A surface rich in methionine and bordered by loops poses a mixed chemical problem, because a binder must cover flexible, nonpolar side chains without leaving nearby polar groups unsatisfied. The site examined here, on the bacterial copper chaperone PCu(A)C, was of this kind.

The target sequence was: MRQPRQGHGAPRRAGQISAGLTALRTIATTASRWLATLALLSLATIHATAREPLSAIPHVEQAFALPTPPGATTGAAYLTLSIAKGDAALTGASTPMAATVELHSMQVTQERMQMHRIEQLAISSDAPLTMTPGGGPHLMLIGLTQPLTAGDKLPLTLHFLARPDTSLEVSIKDYAEMMSLSE

The starting design, a helical minibinder of 71 residues, was: RRRARRARREVARQVERIVREKGVLSDDSRLALEALRRLLRADDRADIDPAVRARGYVKIFKALLPFLLKP

Backbone model:
Amino acid sequence: MRQPRQGHGAPRRAGQISAGLTALRTIATTASRWLATLALLSLATIHATAREPLSAIPHVEQAFALPTPPGATTGAAYLTLSIAKGDAALTGASTPMAATVELHSMQVTQERMQMHRIEQLAISSDAPLTMTPGGGPHLMLIGLTQPLTAGDKLPLTLHFLARPDTSLEVSIKDYAEMMSLSE
Amino acid sequence: RRRARRARREVARQVERIVREKGVLSDDSRLALEALRRLLRADDRADIDPAVRARGYVKIFKALLPFLLKP
């Protein structure tokens, strides 16, 4: 007589209960590893993002706007942007104080002065973007909702190609303050 | 003194050229031109260092160029 009742009763029931507890502990251990993995990935993502974007983030070295003549609805602003490493492109700007902001470049030939809209401006570690009055790139603020008054601030948001925006408060300089700027 | 006068004359000549080439001035261009004329008159005082005054004429002109050149 084989003891089929031995295999039928106690070992299978005990084995099924033990297998259930093992599966539950395995599931709990797997969930803990998932949470730890997600935490490590989150920390690594934060660390990598903070480290790499910091070296590649354009820096606003200088920013100013000009006061507007009485009754004018167009303004101008000037930025100096640098980047410690790599390249960036300024693609535009916006402000609640104007209908649009355009990137313009002024070109002086031997025979004429010309101004035209441009789509973007490059910034590299070897070639900072410098805007100065009287030539080259600048921002035009079209359809101002109020005059730009010396001593006030202009809220400005800068848009970059495939990079986060930068927001700043731009000082509106008088012409005497402009004379103290780098020439 | 000669430097300041030369700088003012150069600015005046460039303004005259811009006005001639545009023909009809926009409102922004007219307002900029009037602002430039006022600033040049105010900066014409004899009690300022001539080198500073010469740079002042050029800077005022350069600051107003975008408005003068606006279509």
């Amino acid at each position: 007589m084989r003891q089929p009742r031995q295999g039928h009763g106690a070992p299978r029931r005990a084995g099924q209960i033990s297998a259930g507890l093992t599966a539950l502990r395995t599931i709990a251990t797997t969930a803990s590893r998932w949470l730890a993995t997600l935490a490590l990935l989150s920390l690594a993502t934060i660390h990598a993002t903070a480290r790499e974007p910091l070296s590649a983030i354009p820096h606003v070295e200088q920013a100013f706007a000009l006061p507007t003549p009485p009754g004018a609805t167009t303004g101008a602003a000037y930025l100096t942007l640098s980047i410690a490493k790599g390249d960036a492109a300024l693609t535009g700007a916006s402000t609640p104080m104007a209908a649009t902001v355009e990137l313009h470049s002024m070109q002086v030939t031997q025979e004429r002065m010309q101004m035209h809209r441009i789509e973007q401006l490059a910034i590299s570690s070897d070639a900072p973007l410098t805007m100065t009055p009287g030539g080259g790139p600048h921002l035009m603020l079209i359809g101002l909702t109020q005059p730009l008054t010396a001593g006030d601030k202009l809220p400005l948001t800068l848009h970059f190609l495939a990079r986060p925006d930068t927001s700043l408060e731009v000082s509106i300089k008088d012409y005497a303050e402009m004379m103290s700027l780098s020439e | 003194r000669r430097r300041a006068r030369r700088a003012r004359r150069e600015v005046a000549r460039q303004v005259e050229r811009i006005v001639r080439e545009k023909g009809v001035l926009s409102d922004d261009s007219r307002l900029a031109l009037e602002a430039l004329r006022r600033l040049l008159r105010a900066d014409d005082r004899a009690d300022i260092d001539p080198a500073v005054r010469a740079r002042g004429y050029v800077k005022i002109f350069k600051a107003l160029l975008p408005f003068l050149l606006k279509p």

All structures and outcomes were computed predictions, and none was tested experimentally. Each design carried one substitution and was compared with the reference, meaning the best design up to that point, which it replaced only if predicted to bind better.

Changing binder aspartate 28 to alanine left predicted affinity far lower than before. In the second helix, Asp28 had hydrogen-bonded to target Thr74 and the backbone of Thr73. A methyl group cannot make these bonds, which probably explained the loss, although the variant could not be placed reliably on the target.

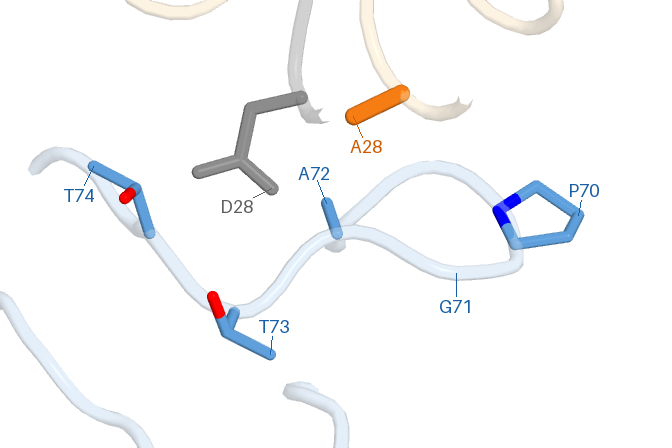
Aspartate 28 to alanine near target Ala72, Thr73 and Thr74, with the old side chain gray, the new one orange and target residues blue. In every panel, a dashed line is a polar contact in that particular model; some don't hold up in repeat predictions, and the text doesn't count them.

With binder lysine 62 changed to isoleucine, modelled affinity decreased. Lys62, in the third helix, had lain against target Pro133 and Gly134, sharing a backbone hydrogen bond with the latter. The variant's binding geometry was uncertain, but a β-branched side chain may have fitted this loop less well than flexible lysine.

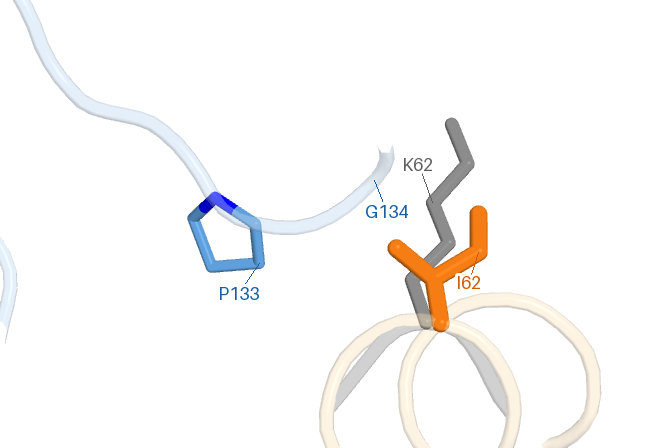
Lysine 62 to isoleucine beside target Pro133 and Gly134.

For binder arginine 55 to tyrosine, the computed result was a large loss of binding. Arg55, in the third helix, had made no persistent contact with the target, and the variant yielded no dependable complex, so the contacts did not explain the result.

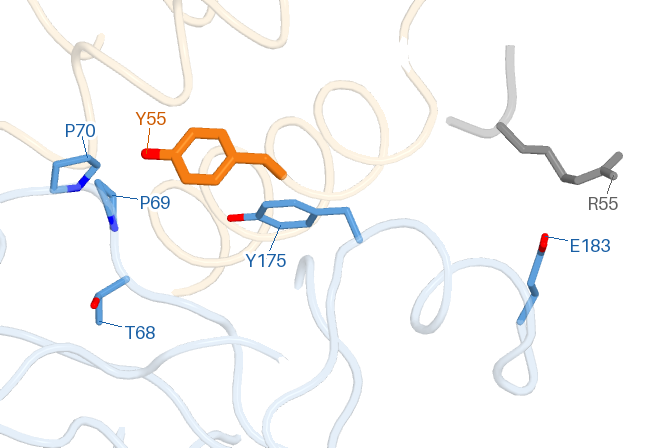
Arginine 55 to tyrosine, overlaid on the earlier design's pose, near target Pro69, Tyr175 and Glu183.

Changing binder aspartate 28 to histidine appeared detrimental to predicted binding. Histidine can form hydrogen bonds, but its bulkier ring probably could not reproduce those of aspartate with target Thr73 and Thr74. No reliable pose was available to confirm this.

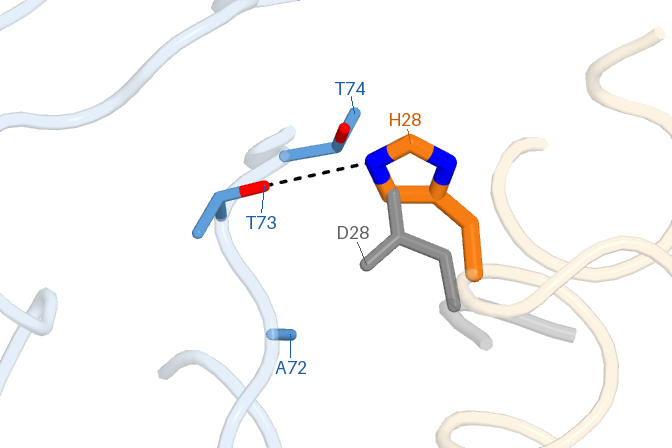
Aspartate 28 to histidine beside target Ala72, Thr73 and Thr74.

The predicted consequence of changing binder isoleucine 60 to leucine was a gain in binding. Ile60, in the third helix, had lacked a stable target contact, whereas leucine rested against target Tyr175 and Met179, and binder Tyr57 also reached Met179. Moving the branch point outward apparently let a side chain of the same size meet this nonpolar face of the target helix. This design became the reference.

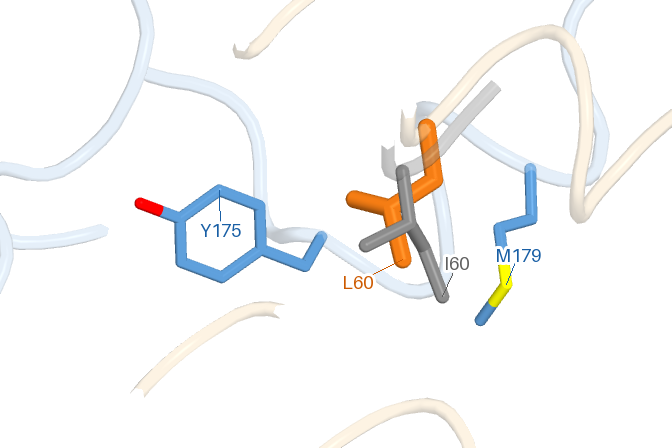
Isoleucine 60 to leucine beside target Tyr175 and Met179.

The model suggested that changing binder alanine 63 to leucine raised affinity. From the third helix, alanine had touched only target Leu66, while leucine also reached target Phe64, Pro133, Tyr175 and Met178, probably filling a hydrophobic hollow. Elsewhere, binder Arg45 gained a hydrogen bond to target Ser180, and binder Lys59 and Phe67 met target Met178 and Met140, respectively. The substitution was carried forward.

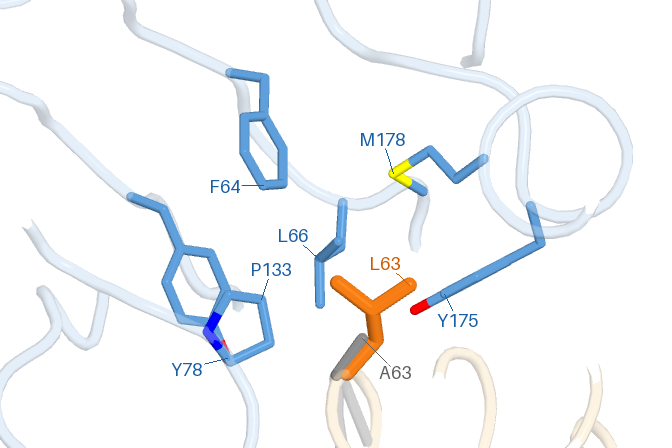
Alanine 63 to leucine among target Phe64, Leu66, Pro133, Tyr175 and Met178.

With binder leucine 31 changed to valine, computed affinity fell sharply. Leu31, in the second helix, had spanned target Pro69 and Ala72, but valine retained only Pro69. The contacts of binder Arg45 with target Ser180 and binder Phe67 with target Met140 also disappeared. Valine's shorter reach and weaker helix preference may both have contributed.

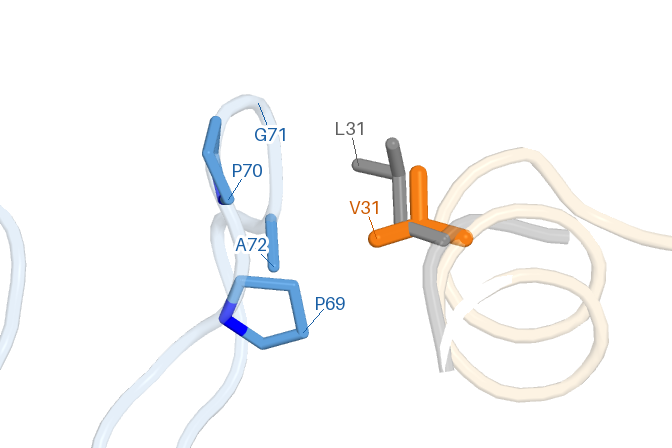
Leucine 31 to valine beside the target loop from Pro69 to Ala72.

For binder lysine 70 to threonine, the result was a predicted gain over the reference. Just beyond the third helix, lysine had contacted target Thr74, Met115 and Met140. Threonine only grazed the two methionines, and binder Phe67 lost target Met140. These sparser contacts did not explain the gain, although removing a charge from nonpolar surroundings may have helped. The threonine was retained.

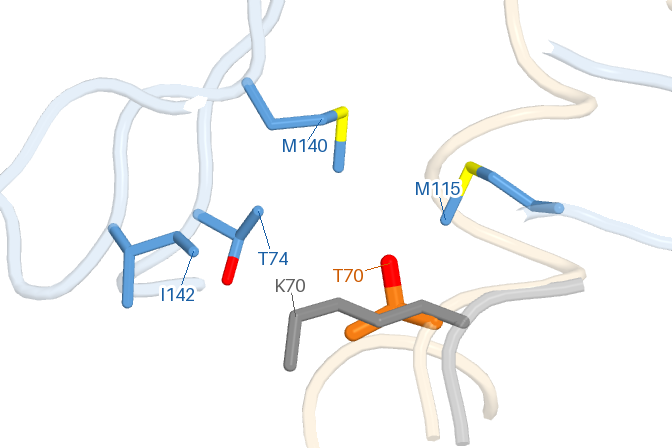
Lysine 70 to threonine near target Thr74, Met115 and Met140.

Changing binder leucine 69 to tyrosine appeared highly detrimental to modelled binding. At the end of the third helix, both residues lay against target Met106, Met113 and Met115. However, although binder Leu65 gained target Met113, binder Gln14 and Ile18 lost it, and binder Arg17 lost its hydrogen bond to the target Gln110 backbone. The larger ring may have displaced the first helix from the target.

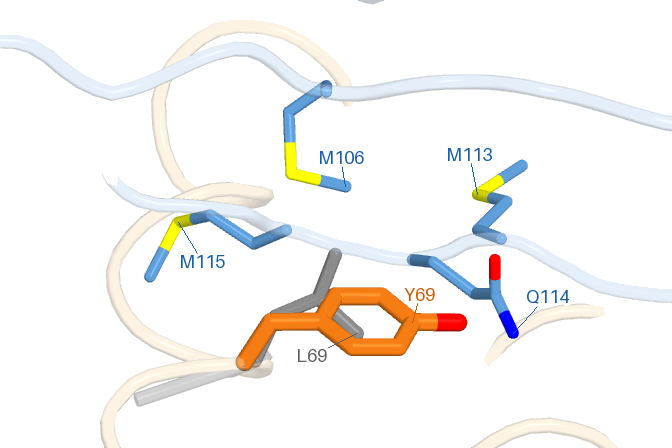
Leucine 69 to tyrosine among target Met106, Met113 and Met115.

Changing binder aspartate 43 to leucine had no appreciable consequence for predicted binding. Either residue at this loop position merely brushed target Met179, so the added hydrophobic surface probably stayed exposed. Contacts from binder Arg45, Tyr57 and Lys59 to the target helix were lost without evident net cost. The reference was unchanged.

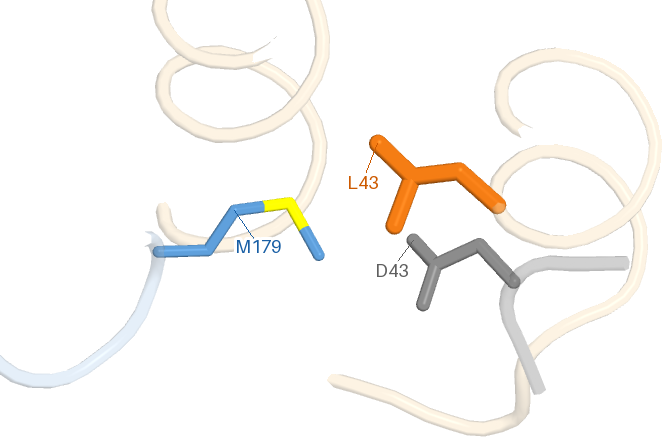
Aspartate 43 to leucine near target Met179.

Changing binder leucine 64 to phenylalanine left predicted affinity higher than before. Both residues met target Tyr175 from the third helix, and an aromatic ring may have complemented the tyrosine better. Binder Ala32 and Phe67 also gained contact with target Pro69, while Phe67 left target Thr74, suggesting some repacking. This design became the reference.

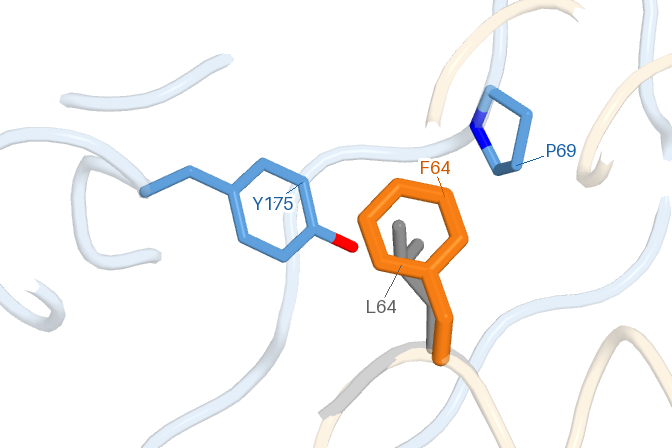
Leucine 64 to phenylalanine near target Pro69 and Tyr175.

With binder phenylalanine 67 changed to leucine, modelled affinity roughly matched the reference. At this third-helix position, leucine preserved contacts with target Leu66, Pro69 and Gly75 but not Ala76, while neighboring contacts were both gained and lost. An aromatic ring therefore seemed dispensable, although Phe67 was kept.

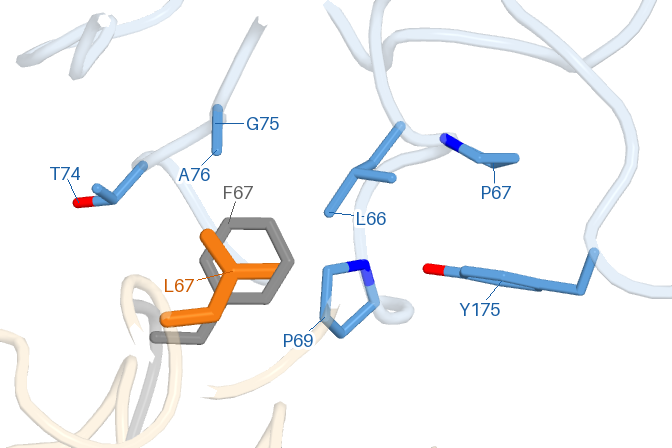
Phenylalanine 67 to leucine among target Leu66, Pro69, Gly75 and Ala76.

For binder phenylalanine 64 to tyrosine, computed binding was about level with the reference. Tyrosine kept target Tyr175 and added Pro69, but among other shifts, binder Asp28 lost its bond to the target Thr74 backbone and binder Leu31 lost target Ala72. The hydroxyl seemed to bring no net benefit, and phenylalanine remained.

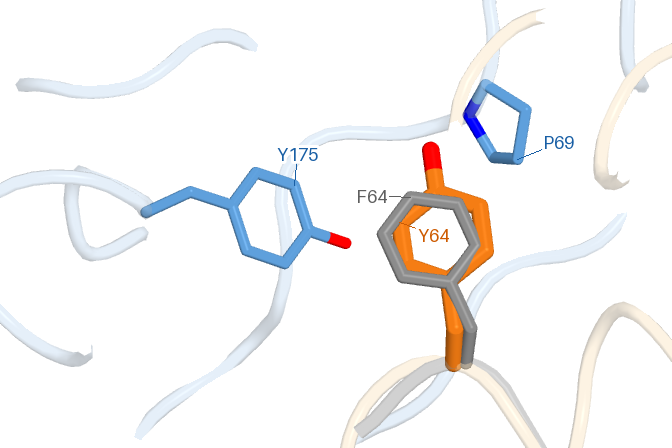
Phenylalanine 64 to tyrosine near target Pro69 and Tyr175.

Changing binder lysine 59 to proline appeared to weaken predicted binding. Lysine had hydrogen-bonded to the backbone of target Met178 and Leu181, whereas proline simply rested on Met179. Binder Ala32 and Ala35 also lost target Pro69, and binder Tyr57 lost target Met179. Proline cannot donate hydrogen bonds and may also have distorted the third helix.

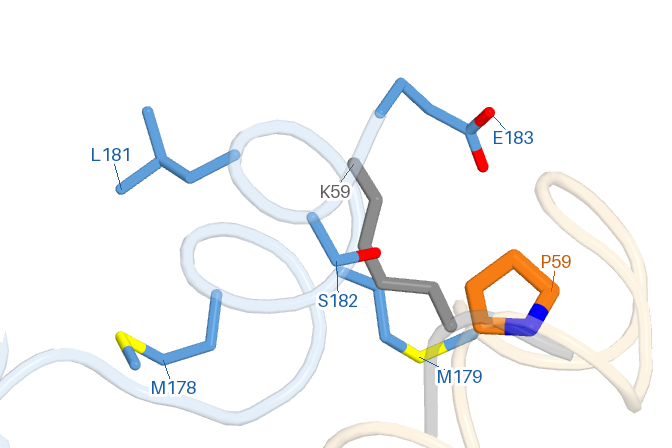
Lysine 59 to proline near target Met178, Met179 and Leu181.

The modelled consequence of changing binder glycine 56 to isoleucine was a loss of binding. Isoleucine, in the third helix, engaged target Met179, which glycine had scarcely reached. However, binder Ala35, Tyr57 and Leu63 lost target Pro69, Met179 and Tyr175, respectively, suggesting that the added bulk wedged the surfaces apart.

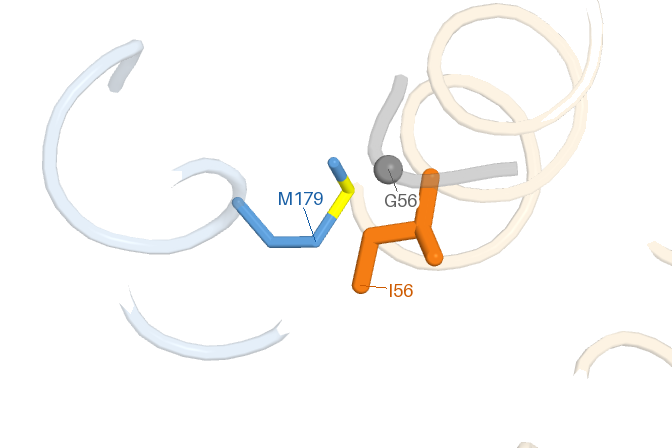
Glycine 56 to isoleucine beside target Met179.

Changing binder aspartate 28 to asparagine left predicted affinity about where it was. Asparagine kept the contact with target Ala72 and the hydrogen bonds to Thr73 and Thr74, except that to the Thr74 backbone. Together with the alanine and histidine designs, this suggested that compact hydrogen-bonding geometry mattered more than charge. Aspartate was retained.

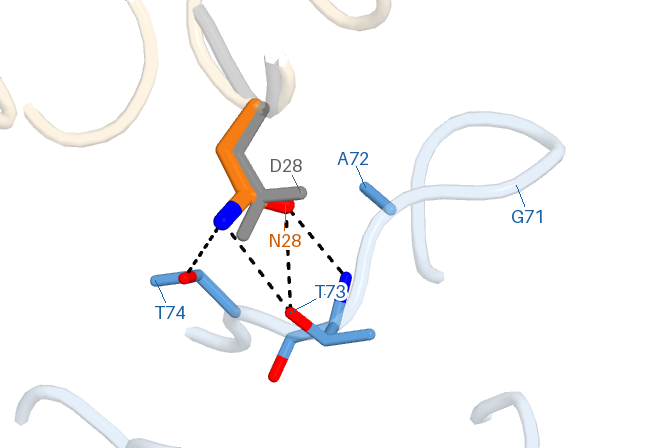
Aspartate 28 to asparagine beside target Ala72, Thr73 and Thr74.

The best design combined isoleucine 60 to leucine, alanine 63 to leucine, leucine 64 to phenylalanine and lysine 70 to threonine. It was predicted to bind far better than the starting design, with a confidently modelled interface.

Its sequence was: RRRARRARREVARQVERIVREKGVLSDDSRLALEALRRLLRADDRADIDPAVRARGYVKLFKLFLPFLLTP

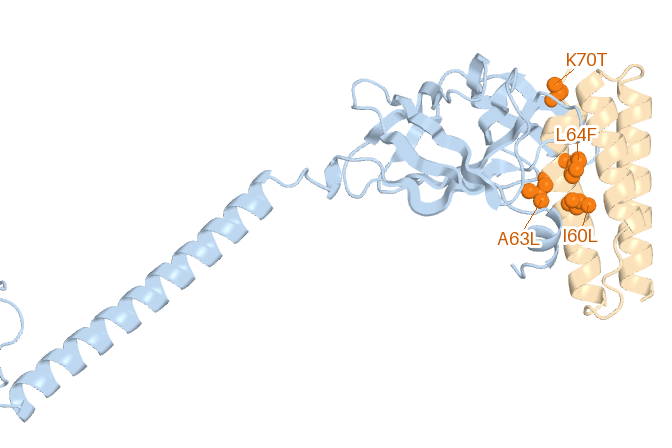
The final complex, with the target pale blue, the binder pale orange and side chains differing from the start as orange spheres.

Overall, the predictions favored a hydrophobic third helix flanked by polar contacts. Binder positions 60 and 63 favored leucine and position 64 an aromatic ring, all gathered around target Tyr175. Binder position 67 accepted phenylalanine or leucine, while position 69 favored leucine over tyrosine against the target methionines, and position 70 threonine over lysine. Along target Pro69 to Thr74, the preferred binder residues were leucine at 31 and aspartate or asparagine at 28. The predictions also favored keeping binder Lys59 for its hydrogen bonds, Lys62 against target Pro133 and Gly134, and, for unclear reasons, Arg55. They disfavored proline within the third helix, added bulk at binder positions 56 and 69, and the β-branched residues examined at helical positions 31, 56, 60 and 62.